The target was an RNase H type-1 domain-containing protein from Gammaproteobacteria.

Target sequence, possibly a single domain: MTERHLEHKETLSNGCNIKVKAEILKDGSLGMFIGVYRPDGSVINENHDPRPHMMDMEAAMDWGIDIAKGIGNSQRSL

Starting nanobody, numbered sequentially rather than by an antibody scheme: EVQLVESGGGLVQPGRSLTLSCAASGFTDSNTPAGWYRQAPGKQRELVAAIGDHLNVYIDSVRGRFTISRDNAKNSIYLQMNSLRPEDTALYYCARYGLSLGSSKWRTYWGQGTQVTVSS

In silico complex, binder last:
């Protein structure tokens, strides 16, 4: 097992880009990054949660993607 | 058995405040991520706010007006909604990502919703 992280990038239908990463930190816990960007690449939101209290990397990715999509899809003006 | 029970909704005039509560039971860990979502008639359910151990996230339309919080000892999450507007009218759901007692599969659990109506 060489994979210690998962990453998801997606362009939403309104043109926002999302980036979600889950990784195993040095202390063995699971960390999360959630990024949401305008089509021009400017930042709408970037968040890091080093301890989301999730033990499953797939579950953490699903949660993070859902949050990133929620932020991106809520944009009224891009 | 997992339960999420929302309360605190109601009919209020624009500019007023409400506090939503969500009591959780049946989870193995009270510290898992949680959030508030809303669905207005004819619209898709949308994120309002989410809370994790180190961060709070809000959609732009509620930032500065709504505050998500939680009390892990009471297994509860809250949404303080100030300066309410007619466009905040929706059925508000709490959601929690976690693992039920007796289960090995992580999933999102949802409450039944509490109605918030903001009208003159």
């Amino acid at each position: 097992m060489t994979e210690r992280h998962l990453e998801h990038k997606e362009t939403l239908s309104n043109g926002c880009n999302i980036k979600v990463k889950a990784e195993i930190l040095k202390d063995g816990s699971l960390g999360m990054f959630i990024g949401v960007y305008r089509p021009d690449g400017s930042v709408i939101n970037e968040n890091h949660d080093p301890r989301p209290h999730m033990m499953d990397m797939e579950a953490a990715m699903d949660w993070g993607i859902d949050i990133a999509k929620g932020i991106g899809n809520s944009q009224r003006s891009l | 058995e997992v339960q999420l029970v929302e309360s605190g909704g109601g009919l209020v005039q624009p500019g007023r405040s409400l506090t939503l509560s969500c009591a959780a039971s049946g989870f193995t860990d009270s510290n898992t991520p949680a959030g508030w979502y809303r669905q207005a008639p004819g619209k898709q359910r949308e994120l309002v706010a989410a809370i994790g151990d180190h961060l709070n996230v809000y959609i732009d339309s509620v930032r500065g007006r709504f505050t998500i919080s939680r009390d892990n000892a009471k297994n509860s999450i809250y949404l303080q909604m100030n300066s309410l507007r007619p466009e905040d009218t929706a059925l508000y759901y709490c959601a929690r990502y976690g693992l039920s007692l007796g289960s090995s599969k992580w999933r999102t659990y949802w409450g039944q919703g509490t109605q918030v109506t903001v009208s003159s």

No experiment stands behind these structures or binding outcomes; all are computed predictions.

## Ala50Gln

Once Ala50Gln was made in CDR2, the predicted interaction with the target was undermined. The small alanine had rested against Ile67 on a target helix. A longer, polar glutamine may have fitted poorly beside that hydrophobic side chain, but the variant gave no reliable model of the complex to check. The starting design remained the template, the best design so far and the basis for the next swap.

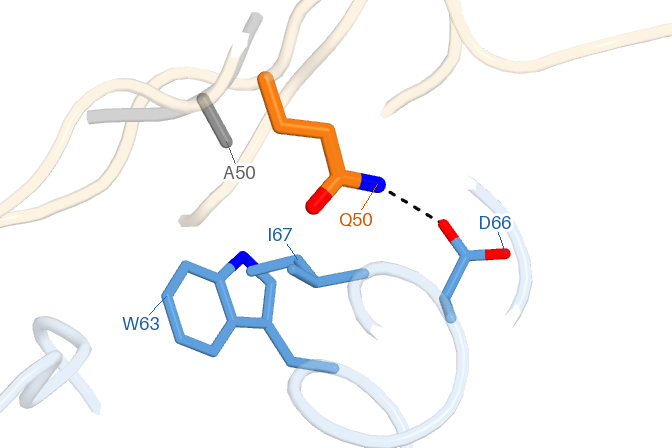
Ala50Gln near target Trp63, Asp66 and Ile67, with the old side chain gray, the new one orange and target residues blue. Here and below, any dashes link polar atoms that lie close in one sampled model; the text counts only contacts that most of the models share.

## Asp53Ile and Leu55Ser

The Asp53Ile, Leu55Ser variant was compared with the template, and its predicted binding was judged worse. In CDR2, Asp53 had made a backbone hydrogen bond to target Asp49 and touched target His53, while Leu55 had lain against target Asn47 and Asp49. The variant could not be placed with confidence, and neither swap could be blamed individually.

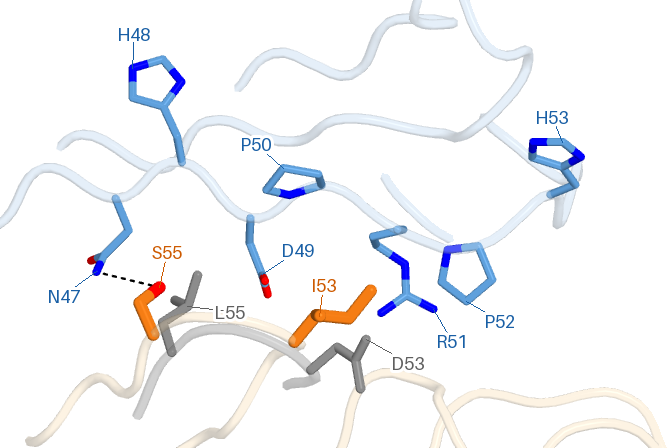
Asp53Ile and Leu55Ser beside the target stretch from Asn47 to His53.

## Ile59Asn

For the Ile59Asn variant, binding was predicted to deteriorate sharply. Ile59, at the end of CDR2, had leaned on Ser74 of the target helix. Asparagine is similar in size but polar, so the loss of nonpolar surface may have mattered, although its contacts could not be established.

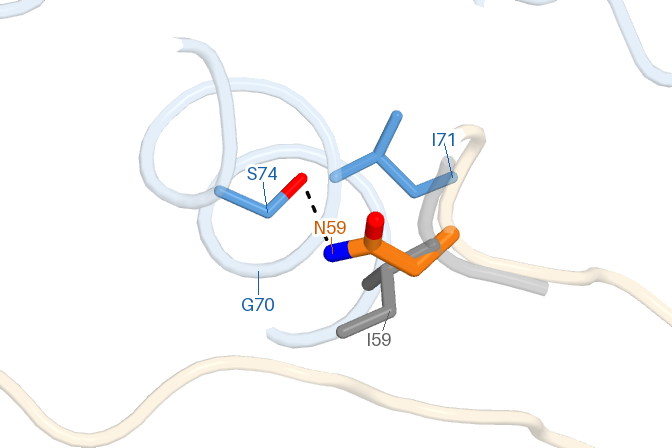
Ile59Asn with target Gly70, Ile71 and Ser74.

## Leu55Lys

With Leu55Lys swapped in, the nanobody ended up a weaker binder in the prediction. Leucine had contacted target Asn47 and Asp49, and a lysine might in principle have paired with the aspartate. No dependable structure emerged to support that pairing. A nearby opposite charge was evidently not enough to make up for the leucine.

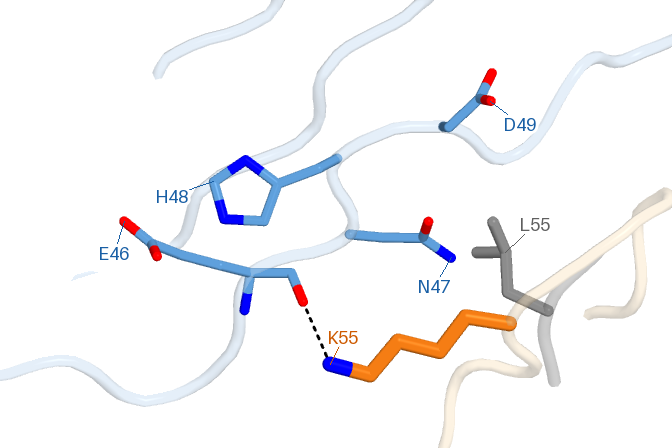
Leu55Lys with target Glu46, Asn47, His48 and Asp49.

## Ile59Thr

Once Ile59Thr was introduced, the modelled interaction weakened. Threonine keeps the branched shape of isoleucine but is shorter and carries a hydroxyl. Its position relative to target Ser74 was uncertain, though the result again suggested a preference for a nonpolar side chain here.

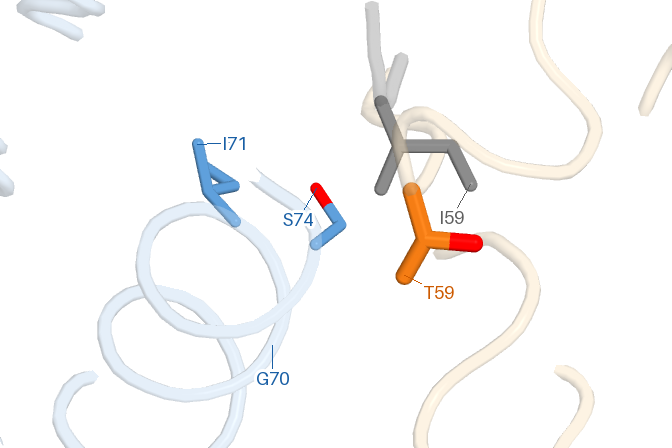
Ile59Thr with target Gly70, Ile71 and Ser74.

## Pro33Ile and His54Ile

Once Pro33Ile and His54Ile were made, the predicted interaction was severely undermined. Pro33 in CDR1 had nestled against target Pro52, Met54 and Trp63, and His54 in CDR2 had met target Asp49 and Pro50. The swaps replaced both a compact, rigid ring and a side chain capable of hydrogen bonding. Either loss could have been responsible, and no trustworthy bound structure was obtained.

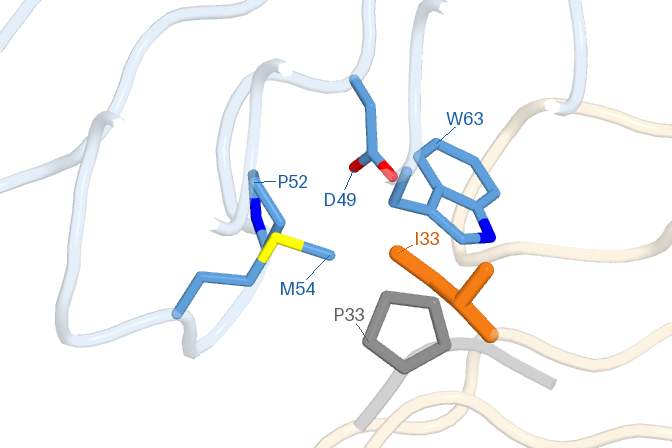
Pro33Ile with target Asp49, Pro52, Met54 and Trp63.

## Asp29Ser and Gly52Asn

The Asp29Ser, Gly52Asn variant was set against the template, and its computed binding was judged about equivalent. Residue 29 in CDR1 only grazed target His53 in either form. In CDR2, where glycine had scarcely reached target Asp49, Asn52 hydrogen-bonded to the backbone of target Pro50 and touched target Trp63. Binder Asn31 also gained a hydrogen bond to target His53.

However, binder Ala50 lost target Ile67 and binder Trp106 lost target Asp56, so gains and losses may have cancelled. Neither swap was kept.

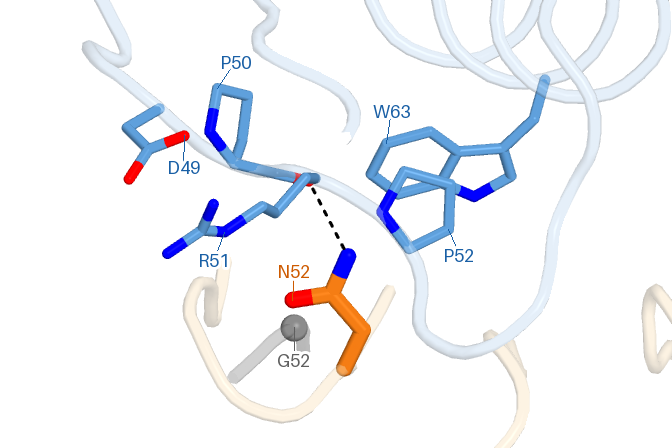
Gly52Asn with target Asp49, Pro50 and Trp63.

## Asp29Pro and Asp53Ser

For the Asp29Pro, Asp53Ser variant, predicted binding persisted roughly unchanged. Pro29 made no lasting contact, but the aspartate had contributed little. Ser53 gave up the packing against target His53 while keeping the backbone hydrogen bond to target Asp49, a bond that needs no particular side-chain group. The template stayed as it was.

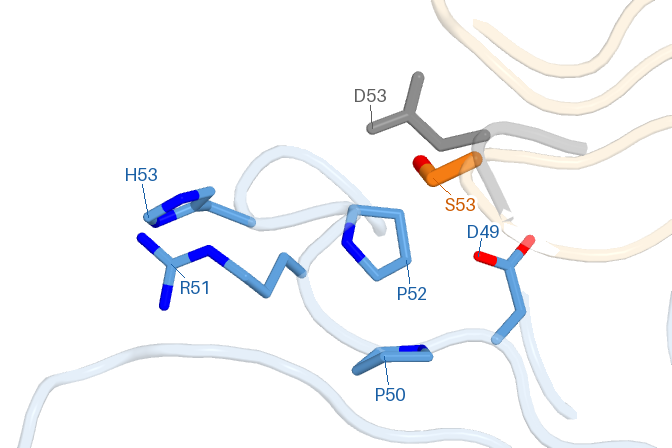
Asp53Ser beside the target loop from Asp49 to His53.

## Tyr97Pro

With Tyr97Pro swapped into CDR3, the nanobody ended up a stronger predicted binder. Proline kept the tyrosine's contacts with target Met54 and Trp63 but no longer reached target Ala59. Elsewhere, binder Thr32 met target His53, binder Asp53 exchanged packing on that histidine for a hydrogen bond, and binder His54 gained a backbone hydrogen bond to target Asn47. Binder Ala50 drew away from target Ile67.

The benefit may therefore have come from a resettling of the other loops. This variant became the template.

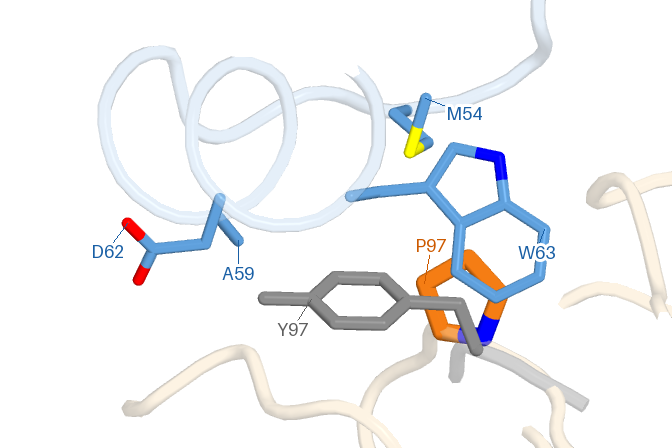
Tyr97Pro with target Met54, Ala59, Asp62 and Trp63.

## Asp29Glu and Thr108Arg

Once Asp29Glu and Thr108Arg were introduced, the modelled interaction strengthened. Thr108 in CDR3 had touched target Trp63. Arginine instead reached the acidic residues of that helix, forming a salt bridge with target Asp66 and a hydrogen bond to the backbone of target Asp62. Binder Pro33 gained contact with target Pro52, binder Leu55 with target Trp63, and binder His54 hydrogen-bonded to the backbone of target Asp49.

Glu29 had no stable contact, making arginine the likelier contributor, although it was not tested alone. Both swaps were carried forward.

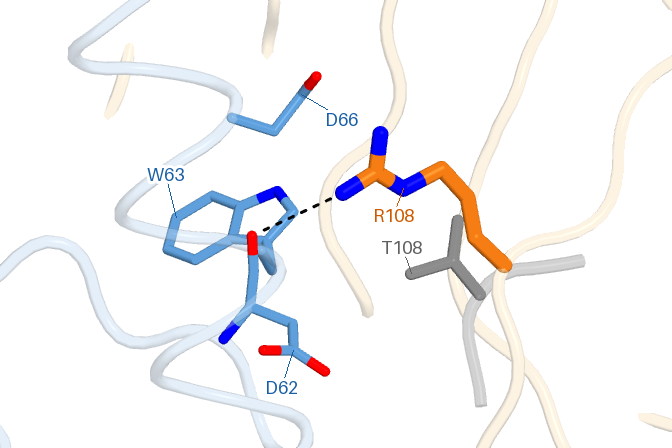
Thr108Arg with target Asp62, Trp63 and Asp66.

## Pro33Ala and Ala50Ser

Once Pro33Ala and Ala50Ser were made, the computed interaction was undermined. Ala33 still touched target Trp63 but lost target Pro52, while Ser50 sat more closely against target Ile67 than alanine had. Binder Arg108 picked up target Trp63, but the newly gained contacts of binder His54 and Leu55 disappeared. Losing the proline ring was a plausible cause, though the serine could not be excluded.

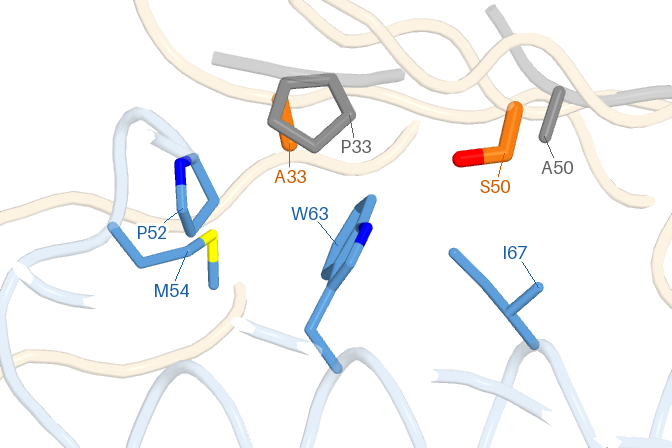
Pro33Ala and Ala50Ser with target Pro52, Met54, Trp63 and Ile67.

## Asn31Arg and Thr32Arg

The Asn31Arg, Thr32Arg variant was compared with the template, and its predicted binding was judged worse. Both original CDR1 residues had lain against target His53. Arg31 kept that contact, whereas Arg32 only brushed target Pro52 and His53. Neither formed a salt bridge, so the pair may have added bulk and charge with nothing to complement them.

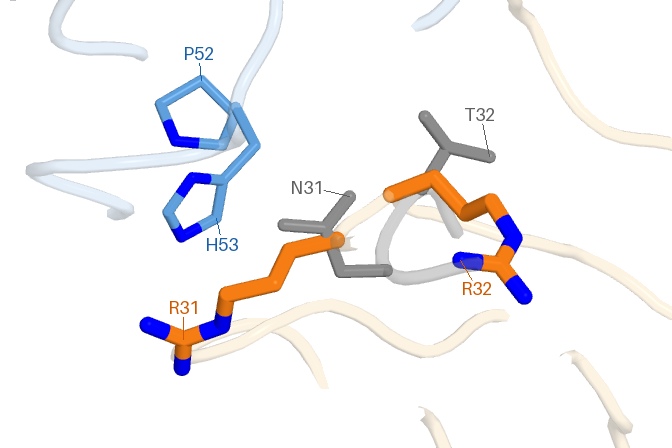
Asn31Arg and Thr32Arg with target Pro52 and His53.

## Trp106Tyr

For the Trp106Tyr variant, binding was predicted to deteriorate. The broad tryptophan ring in CDR3 had covered target Met54, Asp56 and Ala59, whereas tyrosine found no steady hold in this Pro97 template. Binder Arg108 gained target Trp63, but binder Leu55 lost it, and binder His54 lost its bond to target Asp49. In these surroundings, the smaller ring apparently could not replace the tryptophan's packing.

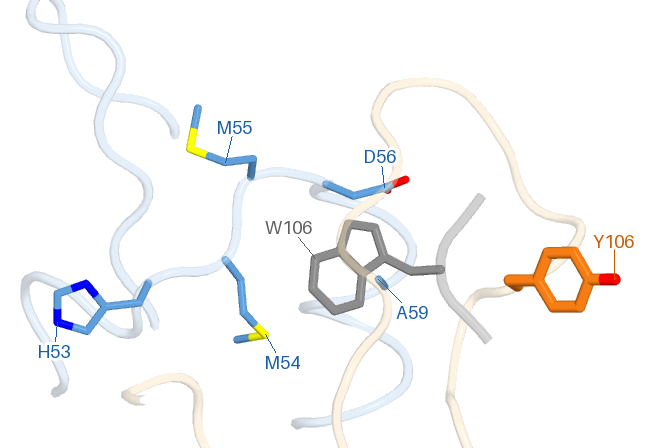
Trp106Tyr with target Met54, Asp56 and Ala59.

## Leu55Phe and Arg108Tyr

With Leu55Phe and Arg108Tyr swapped in, the nanobody ended up a weaker predicted binder. Phe55 kept target Trp63 and added target Asn47 and Asp49, and binder Trp106 gained target Met55. Tyr108 touched target Trp63 and hydrogen-bonded to target Asp66, but the salt bridge and the bond to target Asp62 were gone, as was the bond from binder His54 to target Asp49. The extra packing seemingly did not repay these polar losses, though the swaps were not separated.

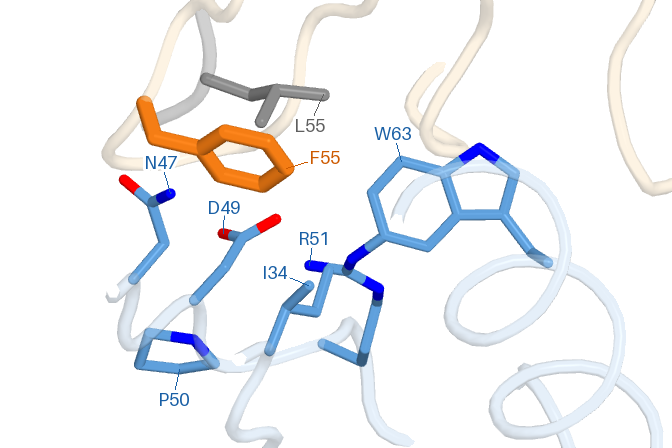
Leu55Phe with target Asn47, Asp49 and Trp63.

## Pro97Tyr and Trp106Tyr

Once Pro97Tyr and Trp106Tyr were introduced together, the modelled interaction strengthened. The restored Tyr97 kept target Met54 and Trp63, regained target Ala59, and hydrogen-bonded to target Asp62 and the backbone of target Trp63. Tyr106 now settled against target Met54 and Asp56, with a backbone hydrogen bond to the latter. Binder Arg108 added a salt bridge to target Asp62.

Tyr106 had fared worse alongside Pro97, and proline had earlier beaten Tyr97, so the preference at position 97 depended on its surroundings. Perhaps the smaller ring at 106 let Tyr97 sit better. The pair entered the template.

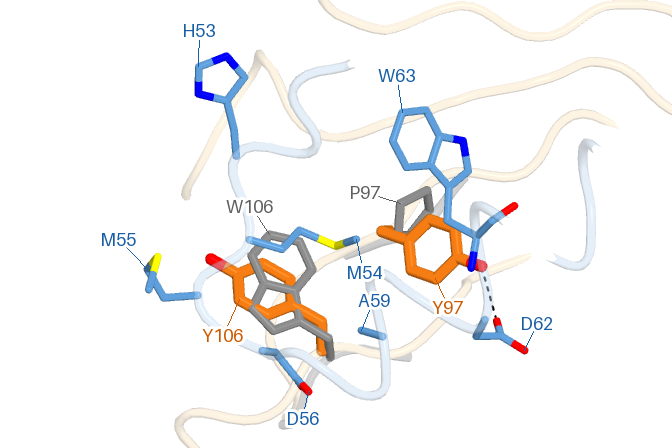
Pro97Tyr and Trp106Tyr with target Met54, Asp56, Ala59, Asp62 and Trp63.

## Tyr106Leu

Once Tyr106Leu was made, the predicted interaction was greatly undermined. Leucine touched target Met55 and Ala59 instead of Met54 and Asp56, and the backbone hydrogen bond vanished. Binder Pro33 shifted from target Met54 to Met55, binder Glu29 and Thr32 moved onto target Met54, and binder Asp53 lost its hydrogen bonds to target Arg51 and His53. An aromatic ring at 106 may have helped keep this target loop in register.

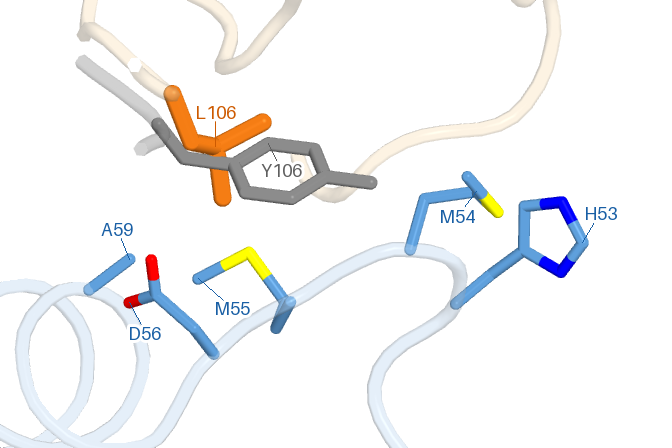
Tyr106Leu with target Met54, Met55, Asp56 and Ala59.

## Ile59Asn revisited

The Ile59Asn variant of the current template was assessed, and its predicted binding was judged worse. Asparagine still touched target Ser74, binder Asp60 gained a backbone hydrogen bond to that serine, and binder Val57 reached target Ile67. Binder Asp53, however, lost its main-chain hydrogen bond with target Arg51. The local contacts did not explain the decline, but it agreed with the earlier polar swaps here.

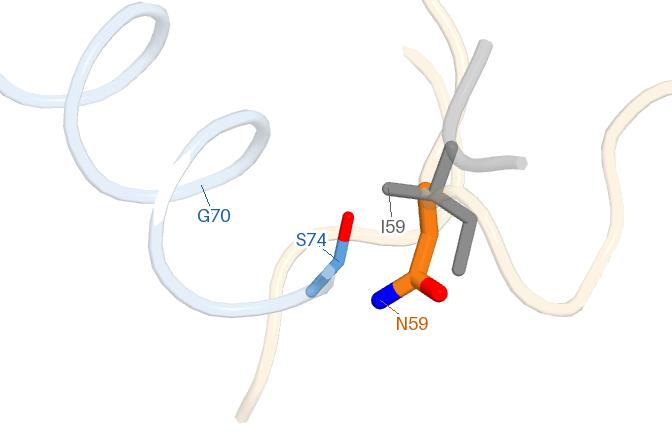
Ile59Asn with target Gly70 and Ser74.

## Pro33Gly and Ser104Asn

For the Pro33Gly, Ser104Asn variant, binding was predicted to deteriorate steeply. Proline had fitted against target Pro52, Met54 and Trp63, whereas glycine merely skimmed target His53, Met55 and Trp63. Binder Tyr97 lost target Met54 and binder Tyr106 lost its packing on target Asp56, despite new contacts from binder Glu29 and His54. Residue 104 in CDR3 was peripheral in both forms, so the loss of proline's packing and rigidity was the likelier cause.

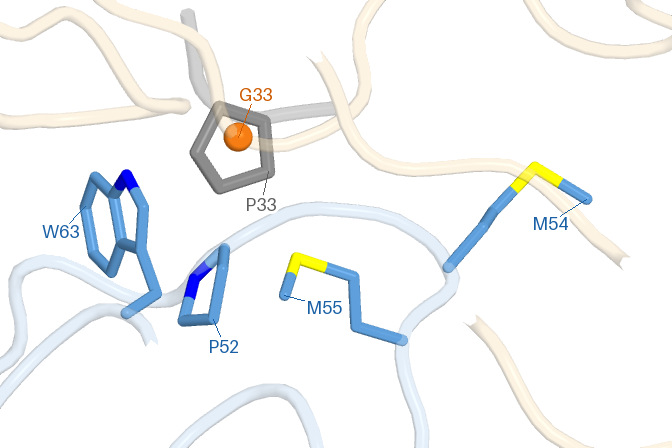
Pro33Gly with target Pro52, Met54, Met55 and Trp63.

## The resulting design

The best design came from the Pro97Tyr, Trp106Tyr variant. It differed from the start by Asp29Glu, Trp106Tyr and Thr108Arg, had a confidently modelled interface, and was predicted to bind far better.

Final sequence: EVQLVESGGGLVQPGRSLTLSCAASGFTESNTPAGWYRQAPGKQRELVAAIGDHLNVYIDSVRGRFTISRDNAKNSIYLQMNSLRPEDTALYYCARYGLSLGSSKYRRYWGQGTQVTVSS

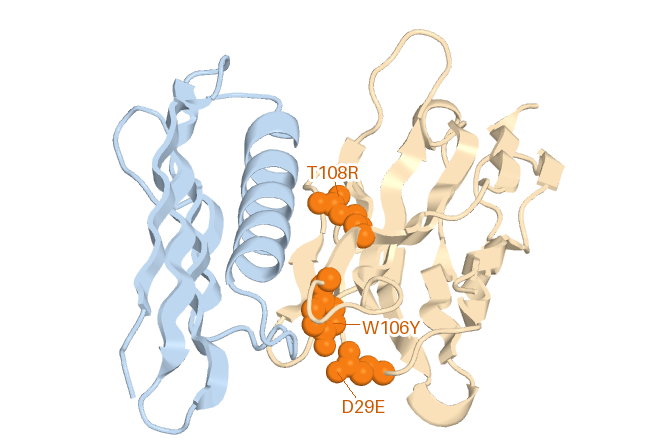
The final complex, with the target pale blue, the binder pale orange and the side chains that differ from the start as orange spheres.

## What the predictions favored

Around target Met54 and Trp63, the predictions favored rings: proline at binder position 33 and tyrosines at 97 and 106, the tyrosines best chosen together. Opposite target Asp62 and Asp66, they favored a long, positively charged arginine at 108, with framework Tyr37 also hydrogen-bonding to target Asp66.

Along the target stretch from Asn47 to His53, the favored binder offered hydrogen bonds from Asn31, Asp53 and His54, and nonpolar packing from Leu55. Binder Ile59 was preferred beside target Ser74. Binder Leu47, Val57 and Asp60 also met that end of the helix but were never varied, while position 29 appeared tolerant.

The predictions disfavored polar residues at 59, glutamine at 50, lysine at 55, leucine at 106 and paired arginines at 31 and 32. Every variant that replaced Pro33 also fared worse, though each carried a second swap.